Designing a minibinder against Hymenobacter endonuclease I

The target is endonuclease I from an unclassified Hymenobacter, possibly just one domain of the protein.

Target sequence: MKHFFAWMLTAVLCVGLGTASAQTMPAAPPTSLQGQSLKDWLRQNWYDGKRVELDYSTARGKMYNYVDNQSGRVVCVYSGYTENTPLDSSNTSTGVVKQINCEHTVPQSWFDERVRMRTDIHHLFPTFIQWNSDRGSDPFAEIPDNQTTKWMRGATSQATVPTSNIDEFSEDTNSRFEPREDHKGNLARAIFYFYTMHQGQQFDPGKDVITPRPT

The starting binder is a helical chain of 68 residues: MSKEKILKKIKKLFRFYKDFFKKHGGEEYYDFIKSYAEKKPEKFFKKFKNYYEGKKGVFPEELLENLE

The predicted pose of the binder on its target:
């Protein structure tokens, strides 16, 4: 049921957007390609001419109401904080969902908010507004427990190391952010996608990286 | 899929992207997430390959199947 439903929704979405999964499934890369040649092939064959460039309002609406909608709920990737919102791929004008807004995995300032990257749903995630602000543009890192100044779960935070469910907390300092365990795989996927598909895009000098700013 | 097969895919994935971080100065992030992925490969892999079954495209899963 869940997989069948997702397949049907994907087909409907692609008809509306004219991209991605409603078109033919992407051909697999030739097995002889490696390294940079494979990265170039992936961009050329899975991204270039295939991605529908959305405006930011539309990208956020689709993220909240379809892409990251979990059976009528949108869930903060950093903490599990949850808001109810109907699963509705036609609702594309939503800027926020109550206390949930849109996080850019690669901070917008690193690419001067250029629309191509700013609106790419593959690296956009729903977050509780306060935790999004706390991360800001801080780089992702492992934070030793004794250095963490804020532990975040749900809509609340604490200064002291949690005594239980520690994997469900995201962690913050003035200069670093460690996402909870549940999001670490999503984070890697989003960043590896961003590098592969947006390679060769112009960034400001010194901002052509997906990693922490130099300290 | 077995834990050992997942670990092999993770190692290939991180080897594939190592030159990116070397080239662009992201070694701290690379080391951070690689360490997590190797310590908890099944948890990492489940979320890494999760692209909403066609909602966010197919990039991570097809990439994993085609890594040498």
């Amino acid at each position: 049921m869940k997989h069948f439903f997702a397949w049907m929704l994907t087909a409907v979405l692609c008809v509306g957007l004219g991209t991605a999964s409603a078109q033919t499934m992407p051909a697999a890369p030739p097995t002889s390609l490696q390294g940079q040649s494979l990265k170039d092939w992936l961009r050329q064959n899975w991204y270039d001419g295939k991605r529908v460039e959305l405006d930011y309002s539309t990208a956020r609406g689709k993220m909240y109401n379809y892409v990251d909608n979990q059976s009528g709920r949108v869930v903060c990737v950093y903490s599990g904080y949850t808001e109810n919102t109907p699963l509705d791929s036609s609702n594309t004008s939503t800027g926020v969902v109550k206390q949930i807004n849109c996080e850019h995995t690669v901070p917008q300032s690193w690419f001067d908010e250029r629309v191509r990257m700013r609106t790419d749903i593959h690296h956009l995630f729903p977050t509780f507004i306060q935790w999004n602000s706390d991360r800001g543009s801080d780089p992702f890192a492992e934070i030793p427990d004794n250095q963490t100044t804020k532990w975040m779960r749900g809509a609340t935070s604490q200064a002291t190391v949690p005594t239980s469910n520690i994997d469900e907390f995201s962690e913050d300092t003035n200069s670093r952010f460690e996402p909870r365990e549940d999001h670490k795989g999503n984070l890697a996927r989003a960043i590896f996608y961003f590098y592969t598909m947006h390679q060769g895009q112009q960034f400001d000098p010194g901002k052509d990286v997906i990693t922490p700013r130099p300290t | 899929m077995s834990k050992e097969k997942i670990l092999k895919k993770i190692k290939k994935l991180f080897r594939f992207y190592k030159d990116f971080f070397k080239k662009h100065g992201g070694e701290e992030y690379y080391d951070f997430i690689k360490s997590y992925a190797e310590k908890k490969p099944e948890k990492f892999f489940k979320k890494f390959k999760n692209y909403y079954e066609g909602k966010k495209g197919v990039f991570p899963e097809e990439l994993l199947e085609n890594l040498e």

The site centers on a target helix running from about Glu181 to Met197, charged at one end and largely hydrophobic at the other. The binder also reaches the helix bearing Leu38 and Lys39, and the loops around Asp68 and His122. All structures and outcomes here come from computation, so they are plausible forecasts that no experiment has checked. Each mutant is compared with the parent sequence, meaning the best design up to that point.

1. What do Y52W and L63F do together? The binder's Tyr52 lies against the target's Val67 and hydrogen-bonds to Asp68, while Leu63 only grazes Leu38, Leu42 and Trp46. Predicted affinity is lower. Phe63 packs against those same residues, but Trp52 finds no steady partner and the binder shifts. Losing the tyrosine hydroxyl or accommodating the larger rings could be responsible.

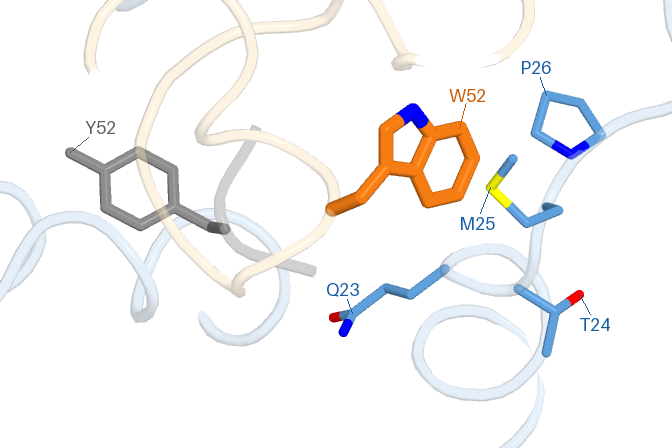
Y52W near target residues Gln23 to Pro26, with the old side chain gray, the new one orange and the target's residues blue. Only one of the repeated predictions is pictured each time, with dashes for its possible hydrogen bonds; the text goes by what most predictions agree on, which may be fewer bonds.

2. How does the binder respond to K56A and L67N? Its Lys56 forms a salt bridge with the target's Asp68, rests on Val67 and hydrogen-bonds with Ile121, His122 and Leu124. Leu67 brushes the target's Leu38. Computed binding goes down sharply, and the mutant cannot be placed reliably. Alanine may be too short to fill the lysine's place, though the polar Asn67 could also contribute.

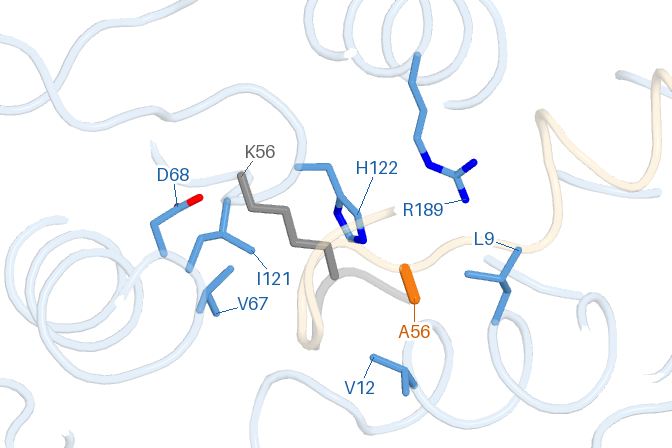
K56A with target residues including Val67, Asp68, Ile121 and His122.

3. What about H24F with E62V? The binder's His24 sits against the target's Asp208, and Glu62 against Trp46. Predicted affinity decreases greatly. Again no dependable bound structure emerges, so there are no new contacts to show which of these polar-to-hydrophobic changes matters.

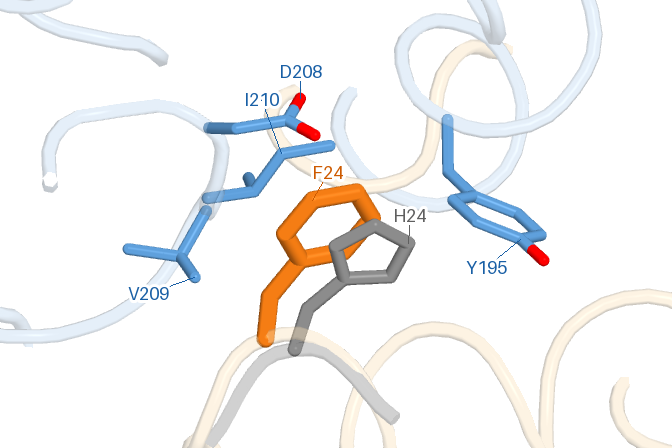
H24F beside the target's Tyr195, Asp208, Val209 and Ile210.

4. What follows from K40N and E68F? The binder's Lys40 makes salt bridges with the target's Asp167 and Glu181, while Glu68 skims Thr31 and Gln34. Predicted affinity is much lower. Neither new residue holds a contact, and the binder moves. A short, neutral asparagine probably serves this acidic patch poorly, although Phe68 may share the blame.

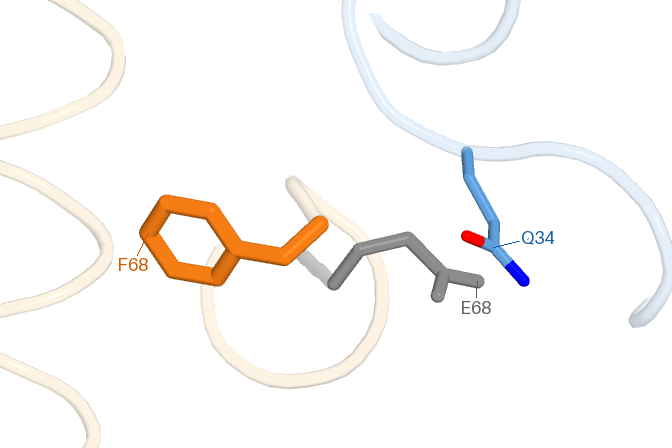
E68F near the target's Gln34.

5. What happens with F20D alone? The binder's Phe20 lies against the target's Tyr195 and Ile210. Computed binding goes up, and this mutant becomes the parent sequence. Asp20 still touches Tyr195 and forms a salt bridge with Lys39. That charge pairing likely outweighs the hydrophobic contact given up at Ile210.

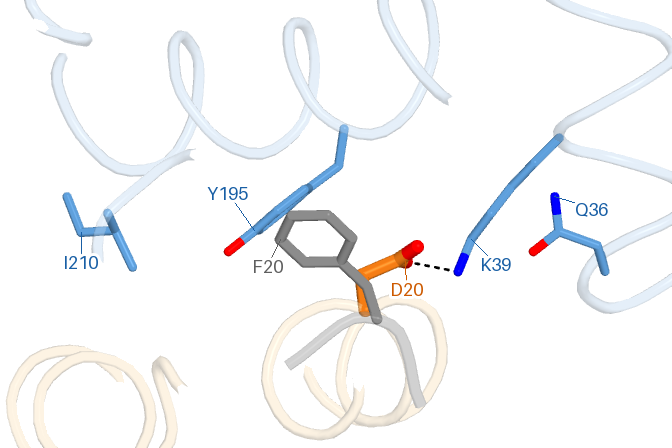
F20D among the target's Gln36, Lys39, Tyr195 and Ile210.

6. How do Y51R and K56L compare? The binder's Tyr51 packs against and hydrogen-bonds to the target's Arg189, and Lys56 still pairs with Asp68. Predicted affinity is about the same, so the parent sequence stays. Arg51 takes over the bonds to Asp68 and the Leu124 backbone, though it sits near the like-charged Arg189. Leu56 nestles against Val67, Ile121 and His122. The changes seem to compensate for each other, which the earlier mutant with Ala56 had no arginine to do.

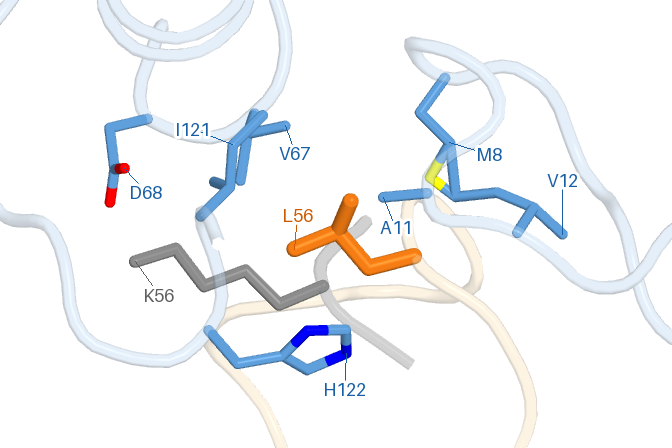
K56L with target residues including Val67, Asp68, Ile121 and His122.

7. What do P60G and N66H bring? Neither Pro60 nor Asn66, both in the binder's fourth helix, has a steady target contact in the parent sequence. Predicted affinity increases, and both changes carry forward. His66 packs against the target's Pro29, Thr31 and Leu38 and hydrogen-bonds to the Leu33 backbone, while Gly60 just grazes Arg189. A ring that can both pack and hydrogen-bond is the likelier explanation, but removing proline may also alter the helix.

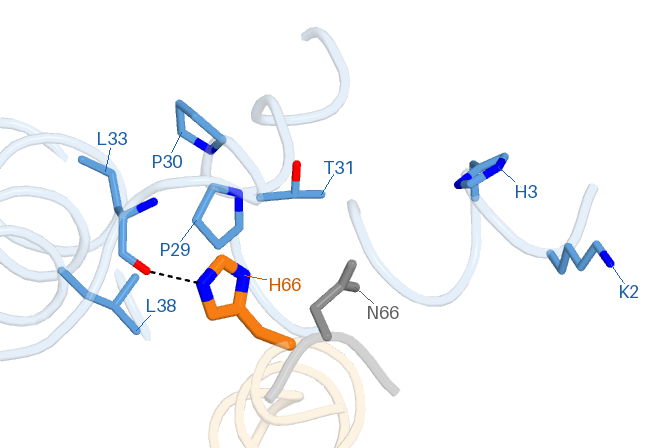
N66H with target residues including Pro29, Thr31, Leu33 and Leu38.

8. What is the effect of F44V and F48I? The binder's Phe44 covers the target's Gly185 and Ala188, and Phe48 meets Ala188, Arg189 and Phe192. Computed binding goes down. Val44 and Ile48 make only glancing contact. Glycine and alanine leave a low spot on the target helix, and the shorter side chains probably cannot reach into it.

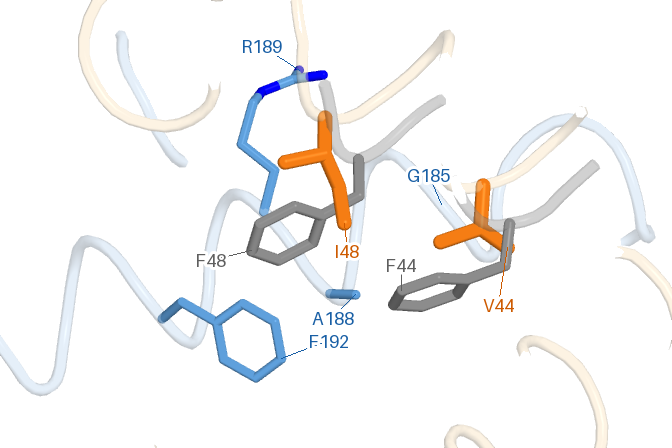
F48I and F44V facing the target's Gly185, Ala188, Arg189 and Phe192.

9. How does a mutant with F16L and H24N fare? The binder's Phe16 touches the target's Gly35, Leu38 and Lys39, and His24 now lies along Ile210, Thr211 and Pro212. Predicted affinity is higher, making this the new parent sequence. Leu16 keeps its contacts with Gly35 and Lys39, Asn24 only brushes Tyr195, and the binder's Lys40 regains a salt bridge to Asp167 that lapsed in mutant 7. Both new residues touch less than the old ones, so their contacts do not explain the gain.

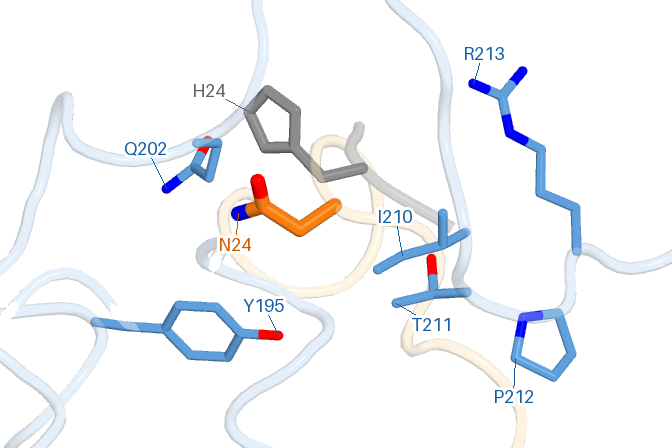
H24N with target residues including Tyr195, Ile210, Thr211 and Pro212.

10. What comes of K23E and K55F? The binder's Lys23 has no lasting target contact, whereas Lys55 lies on Tyr66 and Val67 and hydrogen-bonds to the backbone of Tyr66 and Asn69. Predicted affinity decreases. Glu23 also has no partner. Phe55 packs against Val67, Ile121 and His122 but cannot donate the lysine's hydrogen bonds, and the binder's Tyr51 loses Asp68 and Phe125. The lost polar bonds are a plausible cause.

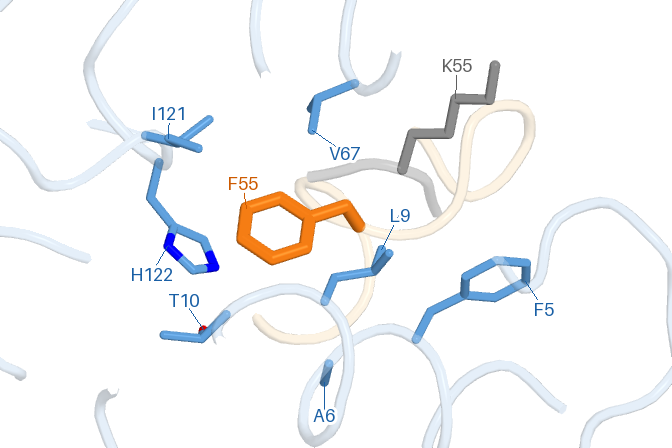
K55F with target residues including Val67, Ile121 and His122.

11. Where do E27S and H66F lead? The binder's Glu27 has no steady partner, while His66 meets the target's Pro29, Thr31, Leu33 and Leu38. Computed binding goes down steeply. Neither Ser27 nor Phe66 keeps a contact. Phenylalanine lacks the ring nitrogens needed to bond to the Leu33 backbone, suggesting that a ring alone is insufficient here, though an effect of Ser27 cannot be excluded.

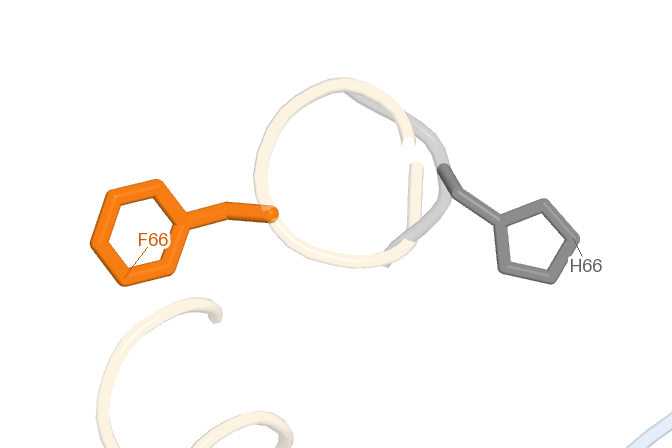
Close-up of the binder's H66F change.

12. What about L13I paired with F14L? The binder's Leu13 and Phe14 both press against the target's Phe192. Predicted affinity is far lower. Ile13 keeps that contact, but Leu14 hardly reaches it. The lost ring-to-ring packing may matter, and isoleucine's branching near the backbone could also strain the binder's first helix.

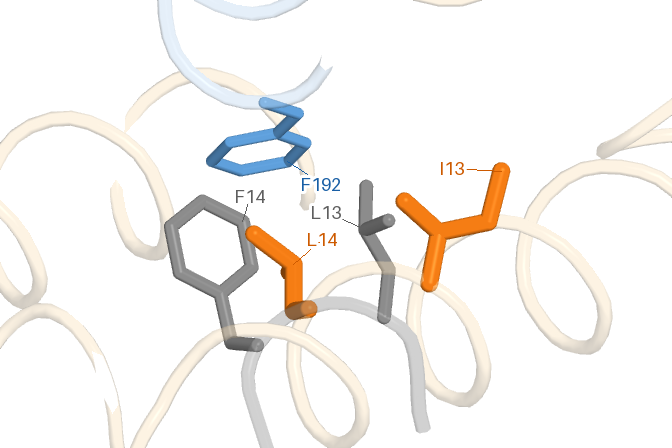
L13I and F14L beside the target's Phe192.

13. What do K47N and Y51S do? The binder's Lys47 forms a salt bridge with the target's Asp182. Tyr51 hydrogen-bonds to Asp68 and touches Phe125, Asn186 and Arg189. Predicted affinity is essentially unchanged, and neither change is kept. Asn47 hydrogen-bonds to the Asp182 backbone, while Ser51 only skims Arg189. The binder's Lys43 picks up the salt bridge to Asp182, which may offset part of the loss.

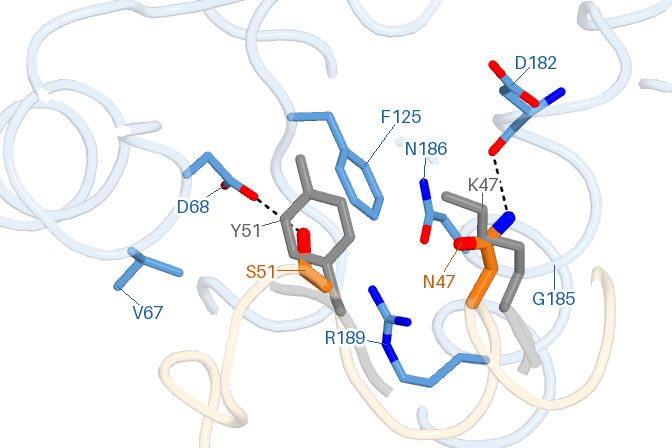
K47N and Y51S with target residues including Asp68, Phe125, Asp182 and Arg189.

14. How does G54M play out? Gly54, in a binder loop, makes only faint contact with the target's Ala6. Computed binding goes down. Met54 finds no steady partner, and the contacts give no clear reason for the drop. The loop may need a backbone shape that glycine adopts more easily.

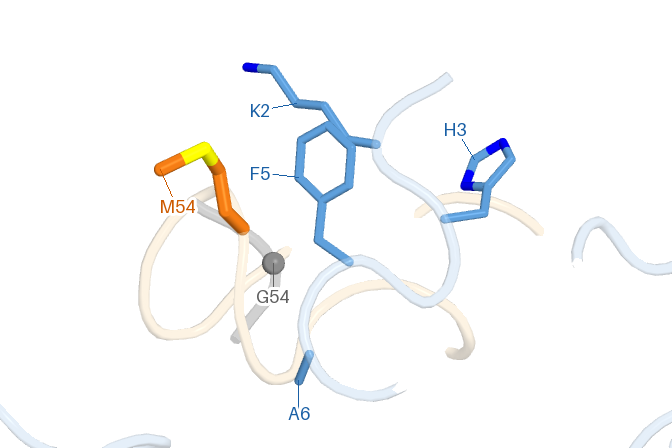
G54M near the target's Lys2, His3, Phe5 and Ala6.

15. What results from Y36L and F59L? The binder's Tyr36 lies on the target's Glu181 and Lys184, and Phe59 sits among Phe192, Tyr193, Thr196 and Met197. Predicted affinity decreases markedly. Leu36 retains only Lys184 and Leu59 only Tyr193. The binder shifts, and its Lys40 and Lys43 lose their salt bridges to Glu181. Leucine probably underfills one or both sites.

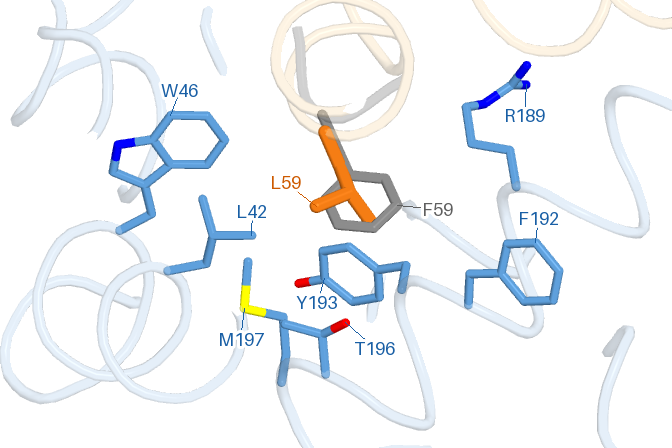
F59L with target residues including Phe192, Tyr193, Thr196 and Met197.

The best design overall is mutant 9, carrying F16L, F20D, H24N, P60G and N66H. Its interface is modelled with confidence, and its predicted affinity is much higher than that of the starting binder.

Final sequence: MSKEKILKKIKKLFRLYKDDFKKNGGEEYYDFIKSYAEKKPEKFFKKFKNYYEGKKGVFGEELLEHLE

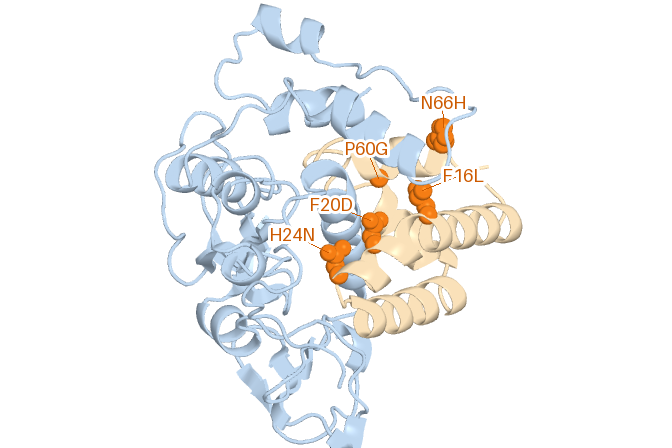
The whole final complex, with the target pale blue, the binder pale orange and the side chains that differ from the start as orange spheres.

For this target, the predictions favor aromatic coverage of the central helix. The binder's Phe14, Phe48 and Phe59 gather around the target's Phe192, Phe44 covers Gly185 and Ala188, and Tyr36 lies along Glu181 and Lys184. Every mutant that trades these rings for smaller aliphatic side chains has lower predicted affinity.

Around that core, the predictions favor matched polar groups: binder Asp20 for target Lys39, Lys40 for Asp167 and Glu181, and His66 for the Leu33 backbone. The loop around the target's Asp68 appears to suit Tyr52, Lys55 and a positive partner from position 56 or 51, with glycine kept at 54. Positions 47 and 51 look more forgiving, and smaller residues suit 16 and 24. Avoid replacing polar residues with phenylalanine at 24, 55 or 66, or shrinking the core rings. Only F20D and G54M are tested alone, so the other preferences remain inferences from paired changes.